# Editing a minibinder against UPF0125 protein ERCIPSTX3056_568

The target is the UPF0125 protein ERCIPSTX3056_568 from Enterobacterales.

Target sequence: MSNILVDVVYALPNKQYLYRVELMPDSSVEEAITASGILDLRPDINLQKNKVGIFNQLVNLNDRLHDGDRVEIYRPITARKKSSLNIPK

Starting binder: QNYDLTGVSPDNSRKFHAAMAQIRYYIKFGDPEADIVEILRGAIEQRKDTPKIRKIFEKTLREVLAQ

Backbone model:
């Protein structure tokens, strides 16, 4: 038996959720996210809307994991006008 | 990712990478000024006591604003 250890992360401006999960070999990205418990804690995460990546590369929920992977759940892209970000140069 | 995190605790390193992952996602796919500036300012505020990480976020913020 050689289980893998995977990080699951979700970052907000004021809080970072960081979980380490132990999984069977060949576990999927979705299985890691489910096992972390973050979906129960953050019902705003919707895996059909939130993009997911491993080390800054987008991945599919069915992709298999390797020991030491970091699964990154991304916040949805916000589209808005730049007038609220009028920052002096 | 080639950040110099020498001397940063494992927990702070993981928090840094989690925040940076979201920032890089916004740089690549989002509206960079709207979301990236908000995330970067929050990350800088949360890292008042971690100067190495704070400086990385401050440099990133300056680069975003210089566009």
């Amino acid at each position: 038996m050689s289980n893998i250890l995977v990080d699951v992360v979700y970052a907000l401006p004021n809080k970072q959720y960081l979980y380490r999960v132990e999984l069977m070999p060949d576990s999927s990205v979705e299985e890691a996210i489910t096992a972390s418990g973050i979906l129960d804690l953050r019902p705003d995460i919707n895996l059909q809307k939130n993009k997911v990546g491993i080390f800054n590369q987008l991945v599919n929920l069915n992709d298999r994991l390797h020991d030491g992977d970091r699964v990154e759940i991304y916040r949805p892209i916000t589209a808005r006008k730049k007038s609220s970000l009028n920052i002096p140069k | 990712q080639n950040y110099d995190l020498t001397g940063v605790s494992p927990d702070n390193s993981r928090k840094f990478h989690a925040a940076m992952a979201q920032i890089r996602y916004y740089i690549k796919f989002g509206d960079p000024e709207a979301d990236i500036v908000e995330i970067l300012r929050g990350a800088i505020e949360q890292r008042k006591d971690t100067p190495k990480i704070r400086k990385i976020f401050e440099k990133t913020l300056r680069e975003v604003l210089a566009q």

Every structure and binding outcome here is predicted from a modelled interface, not measured.

## The loop and the start of helix 2

Round 1 tests Glu33Ile, which probably binds more weakly than the starting design, our running best. Binder Glu33, in helix 2, has no steady target contact, and the variant cannot be placed confidently, so contacts don't explain the drop.

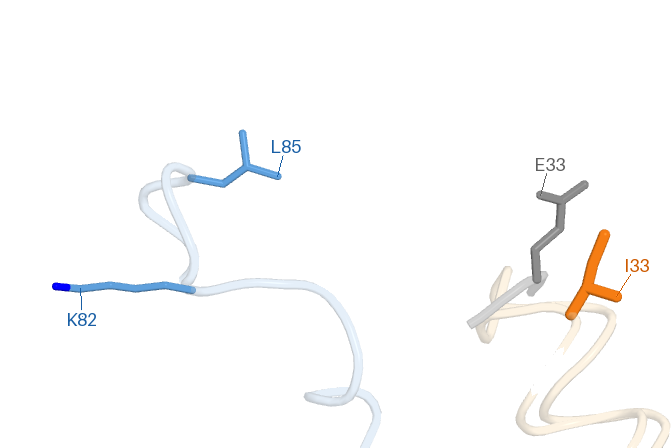
Glu33Ile, with the old side chain gray, the new one orange and target Lys82 and Leu85 blue. In every panel, a dashed line is a polar contact in that particular model; a bond that most other predictions lack is treated as absent in the text.

Let's talk about Asp31Tyr+Asp35Ser in round 2. The pair is predicted to hurt binding. Binder Asp31, in the loop, only grazes the target, while Asp35 in helix 2 hydrogen-bonds to target Thr78. The variant has no reliable pose, and neither edit can be blamed alone.

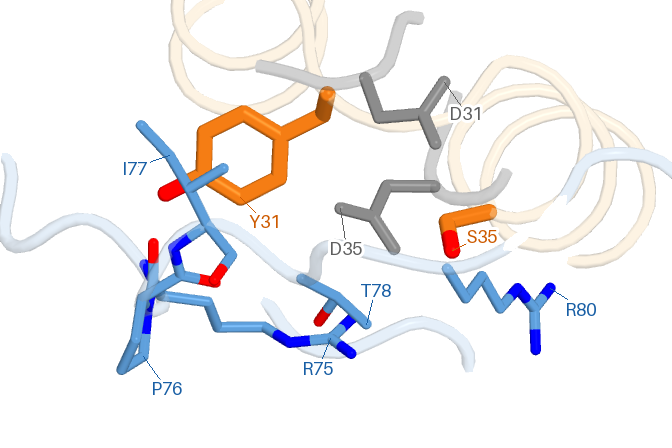
Asp31Tyr+Asp35Ser laid onto the earlier pose, with target Ile77, Thr78 and Arg80.

## The middle of helix 1

With Gln22Phe in round 3, predicted binding holds steady. Binder Gln22 rests against target Tyr74 and Arg75 and hydrogen-bonds to the Arg75 backbone. Phenylalanine instead lies across target Val9 to Ala11 and Glu72 to Tyr74. Broader packing may offset the lost bond; Gln22 stays.

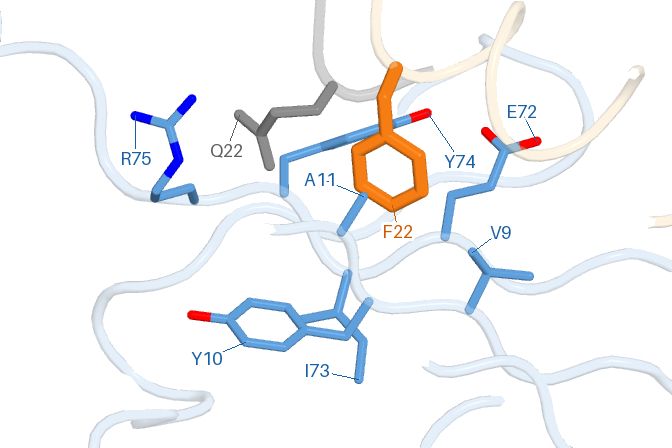
Gln22Phe with target Val9 to Ala11 and Glu72 to Arg75.

It would seem that round 4's Lys15Ser+Tyr25Glu leaves predicted affinity far lower. Beforehand, binder Lys15 touches target Leu18, and binder Tyr25 nestles among target Lys51, Leu58, Tyr74 and Ile77. Afterwards, no dependable pose emerges. A carboxylate plausibly suits that largely nonpolar site poorly, though the edits aren't separated.

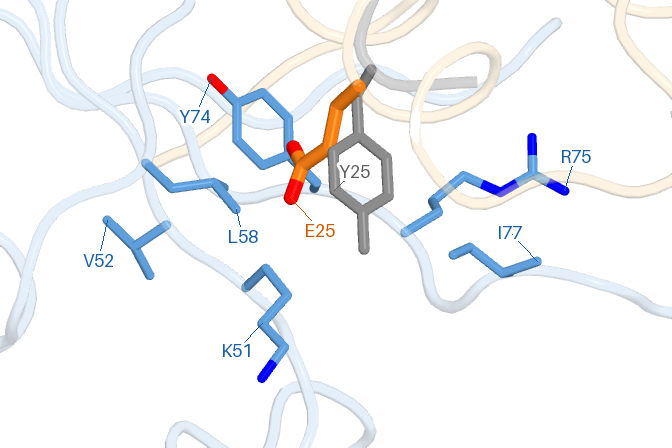
Tyr25Glu laid onto the earlier pose, with target Lys51, Leu58, Tyr74 and Ile77.

## Across both helices

Round 5's Ile39Asp variant is predicted to bind far more strongly than the running best, and replaces it. Both side chains reach from helix 2 to target Pro13, but aspartate adds a salt bridge to target Arg75, the likely source of the gain. Elsewhere, binder Ala21 gains a backbone hydrogen bond to target Asn56, binder Tyr26 meets target Ile77, and binder Arg47 hydrogen-bonds to target Gln16.

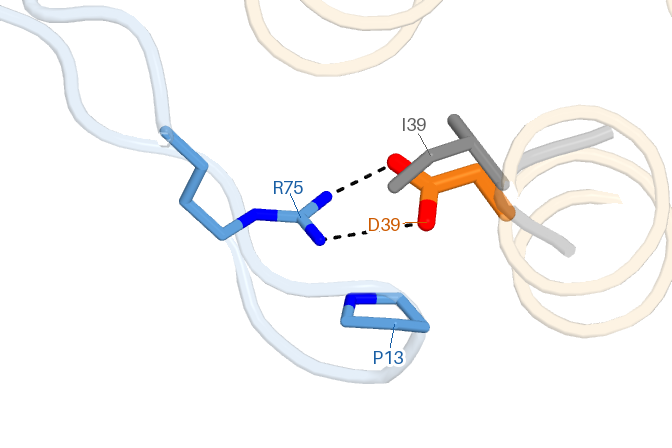
Ile39Asp with target Pro13 and Arg75.

Let's take Lys15Trp+Ala21Arg in round 6. It is expected to hurt binding badly. In helix 1, Lys15 contacts target Leu18, while Ala21 sits against target Glu72 and bonds to target Asn56. The variant's placement is uncertain. Arginine might look like a good partner for Glu72, but either larger side chain could crowd the interface.

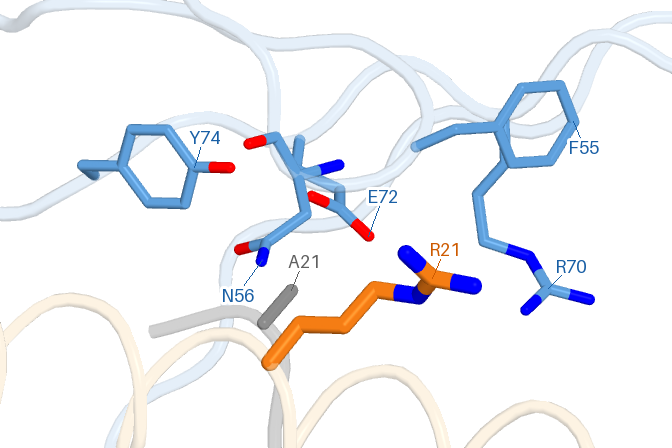
Ala21Arg with target Asn56, Arg70, Glu72 and Tyr74.

With Asp11Leu in round 7, modelled binding weakens sharply. Neither residue at this helix 1 position holds a target contact, yet the pose shifts. Binder Arg14 takes over target Leu18 from binder Lys15, and binder His17 and Ala18 lose target Arg70 and Gln16, respectively. The effect looks indirect; aspartate often stabilizes the beginning of a helix.

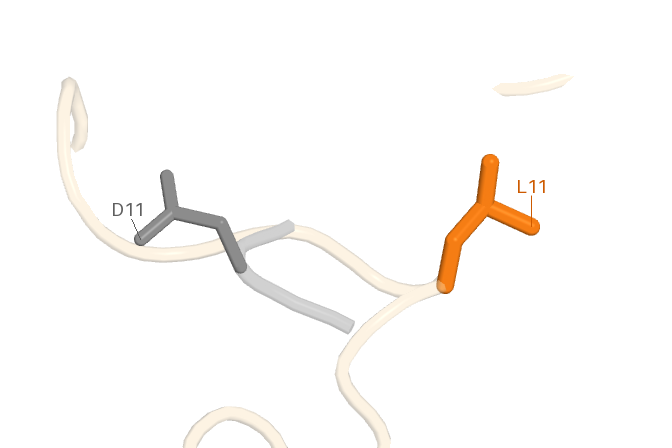
Asp11Leu, with the old binder laid onto the new pose and no target residue close enough to draw.

Round 8's Asp35Gly would seem to leave predicted affinity where it was. In the running best, binder Asp35 only brushes target Thr78, and glycine makes no lasting contact. There is apparently little to lose, and the edit isn't kept.

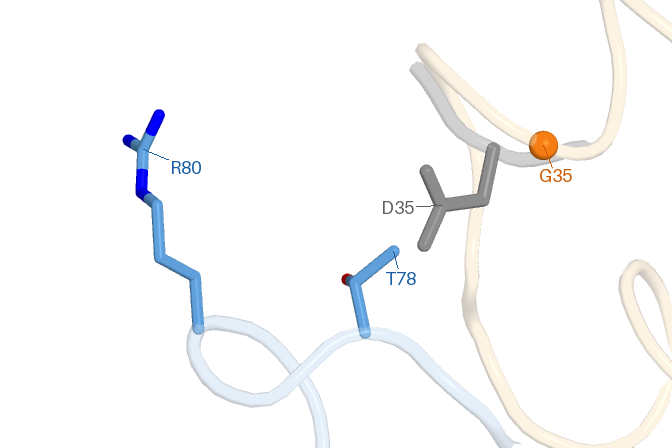
Asp35Gly with target Thr78 and Arg80.

Versus the running best, round 9's Arg47Phe is predicted to be the stronger binder, and it carries forward. In helix 2, a hydrogen bond to target Gln16 gives way to a glancing touch, and binder Tyr26 loses target Ile77. These contacts don't account for the improvement.

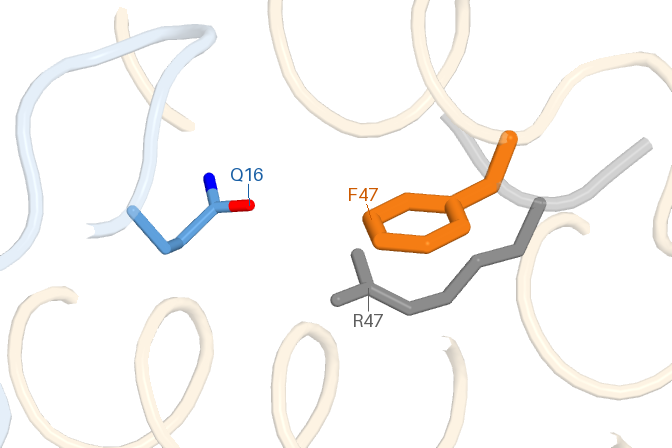
Arg47Phe with target Gln16.

Let's look at Phe29Tyr in round 10. It doesn't change computed binding, so Phe29 stays. Either ring on helix 1 leans on target Leu58 and Ile77, suggesting the hydroxyl adds little. Binder Tyr26 regains target Ile77 and binder Glu38 reaches target Pro13, while binder Lys15 leaves target Leu18.

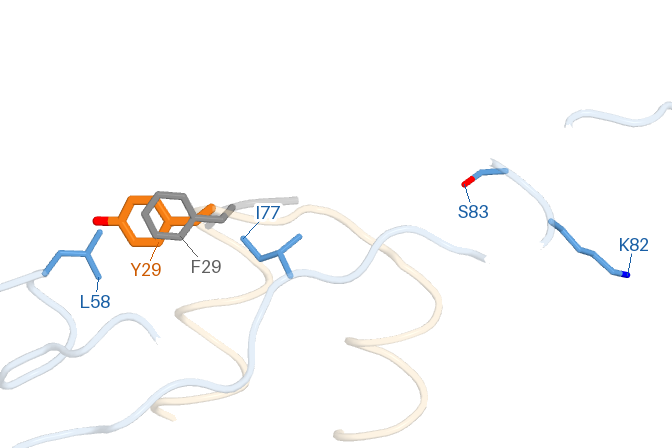
Phe29Tyr with target Leu58 and Ile77.

With Tyr25Gly in round 11, predicted binding falls steeply. The ring that contacts target Lys51, Leu58, Tyr74 and Ile77 is gone, and no trustworthy pose remains. Unlike round 4, this isolates binder position 25. Lost aromatic packing fits both results, although glycine may also loosen helix 1.

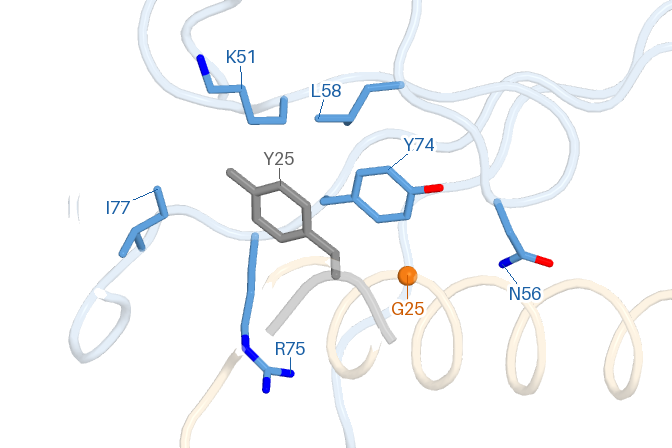
Tyr25Gly with target Lys51, Leu58, Tyr74 and Ile77.

It appears that round 12's Ala43Trp leaves modelled affinity much lower. Ala43 in helix 2 just skims target Pro13, whereas tryptophan presses against target Leu12 and Pro13 and hydrogen-bonds to the Leu12 backbone. However, binder Ala19 loses target Gln16, and binder Tyr26 loses both its packing against target Arg75 and its bond to the Pro76 backbone. The bulk seems to buy local contacts at helix 1's expense.

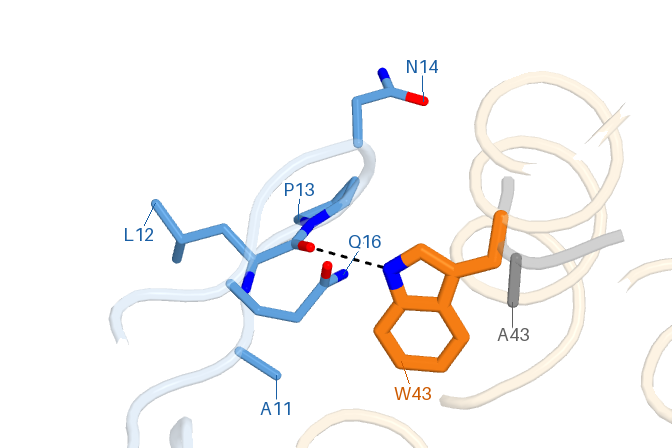
Ala43Trp with target Leu12, Pro13 and Gln16.

Round 13's His17Glu variant is expected to bind about as well as the running best, and isn't kept. Both residues on helix 1 hardly reach target Arg70. Glutamate offers the opposite charge, but no salt bridge appears.

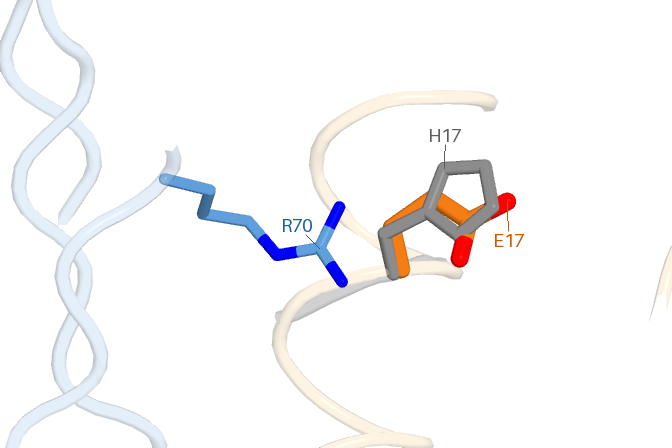
His17Glu with target Arg70.

## The end of helix 1, the loop and helix 2

Let's consider Ile27Leu in round 14. It makes no predicted difference, so Ile27 stays. Neither of these similar helix 1 side chains steadily engages the target. Elsewhere, binder Tyr26 picks up target Ile77, and binder Lys15 drops target Leu18.

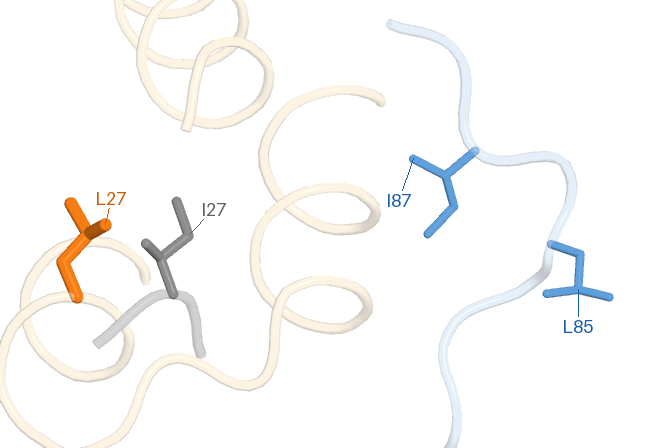
Ile27Leu with target Leu85 and Ile87.

With Asp31Ala+Gly42Ala in round 15, predicted binding improves, and both edits join the running best. In the loop, Ala31 keeps aspartate's packing against target Ile77 but gives up its hydrogen bonds to target Thr78. In helix 2, Ala42 settles against target Pro13, which glycine only grazes. The added methyl may improve packing and steady the helix, but neither edit is tested alone. Binder Tyr26 and Lys15 change contacts just as in round 14.

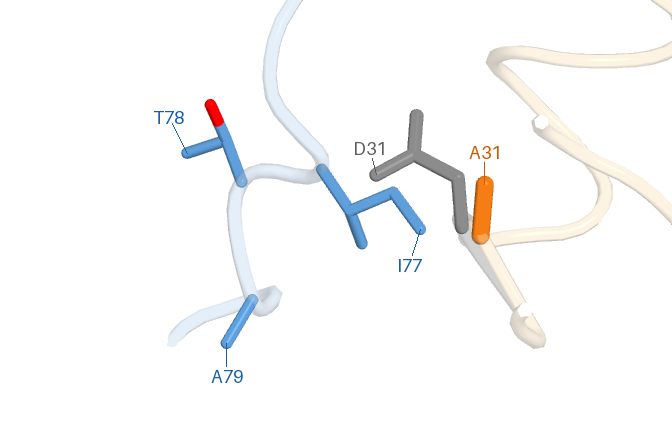
Asp31Ala with target Ile77, Thr78 and Ala79.

It would seem that round 16's Phe29Ile leaves computed affinity unchanged, so it isn't adopted. Binder Phe29 lies against target Leu58, while isoleucine only brushes target Ile77. Binder Tyr25 also loses Ile77, but new contacts may compensate: binder Tyr26 hydrogen-bonds to target Arg75, and binder Pro32 meets target Ile77 and Ala79.

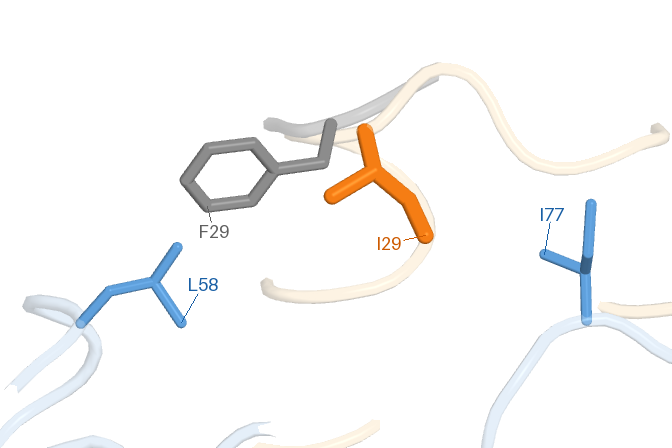
Phe29Ile with target Leu58 and Ile77.

Versus the running best, round 17's Tyr26Gln is predicted to be an equally good binder, and Tyr26 stays. This helix 1 tyrosine contacts target Arg75 and Ile77 and hydrogen-bonds to the target's Pro76 backbone. Glutamine retains only faint touches, so the contacts leave this tolerance unexplained.

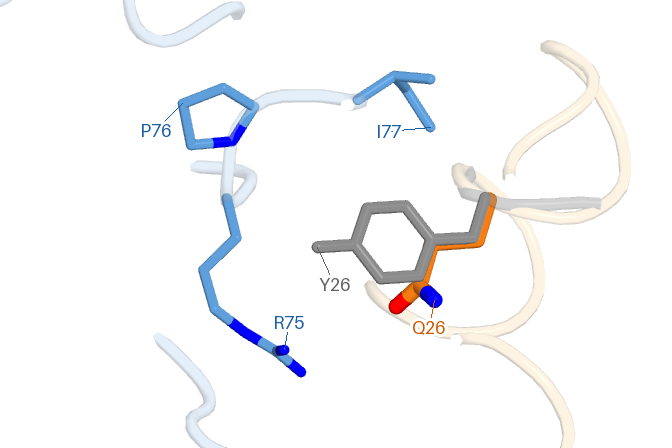
Tyr26Gln with target Arg75, Pro76 and Ile77.

Let's turn to Ala31Gly in round 18. It doesn't change modelled binding and isn't kept. The loop's packing against target Ile77 fades to a graze, so that methyl seems dispensable. This hints that round 15's gain comes from adding Ala42, removing Asp31, or both.

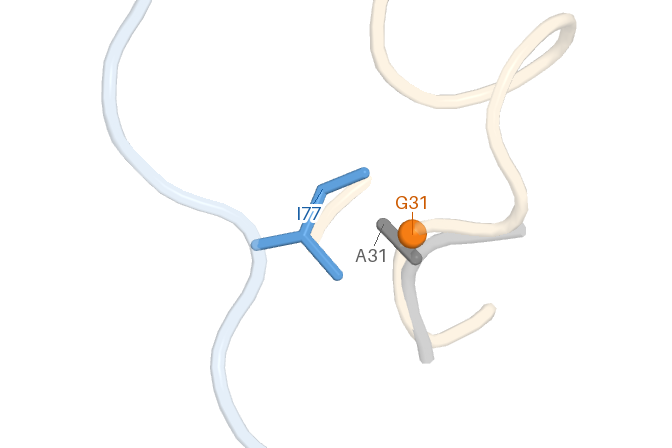
Ala31Gly with target Ile77.

## The whole interface

The overall best design carries Asp31Ala+Ile39Asp+Gly42Ala+Arg47Phe. It has a confidently modelled interface and is predicted to bind far better than the start.

Final binder: QNYDLTGVSPDNSRKFHAAMAQIRYYIKFGAPEADIVEDLRAAIEQFKDTPKIRKIFEKTLREVLAQ

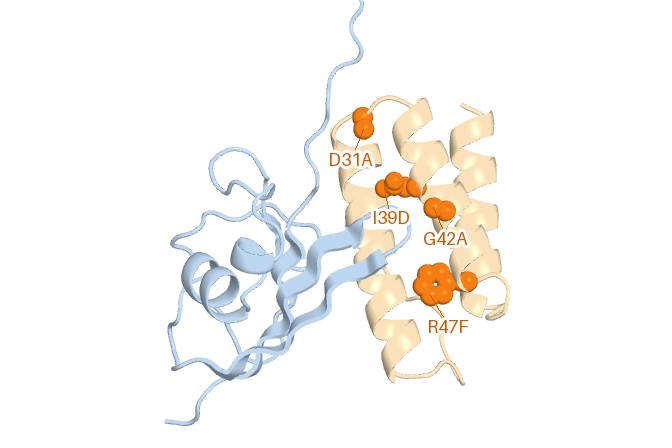
The final complex, with the target pale blue, the binder pale orange and side chains that differ from the start as orange spheres.

The predictions favor a binder with tyrosine at position 25, set among target Lys51, Leu58, Tyr74 and Ile77, and aspartate at 39, paired with target Arg75. Around them, binder Ala18 and Ala21 lie against the target's strands, and binder Arg14 forms a salt bridge with target Asp7, though none of those three is edited alone. The predictions also favor phenylalanine at 47 and the alanine pair at 31 and 42.

Binder positions 17, 22, 26, 27, 29 and 35 tolerate the single edits tried. The models argue against removing the ring at 25, putting tryptophan at 43, enlarging 15 and 21 together, or combining Tyr31 with Ser35. They also favor keeping binder Asp11 and Glu33 over the hydrophobic replacements tried, even though neither steadily touches the target.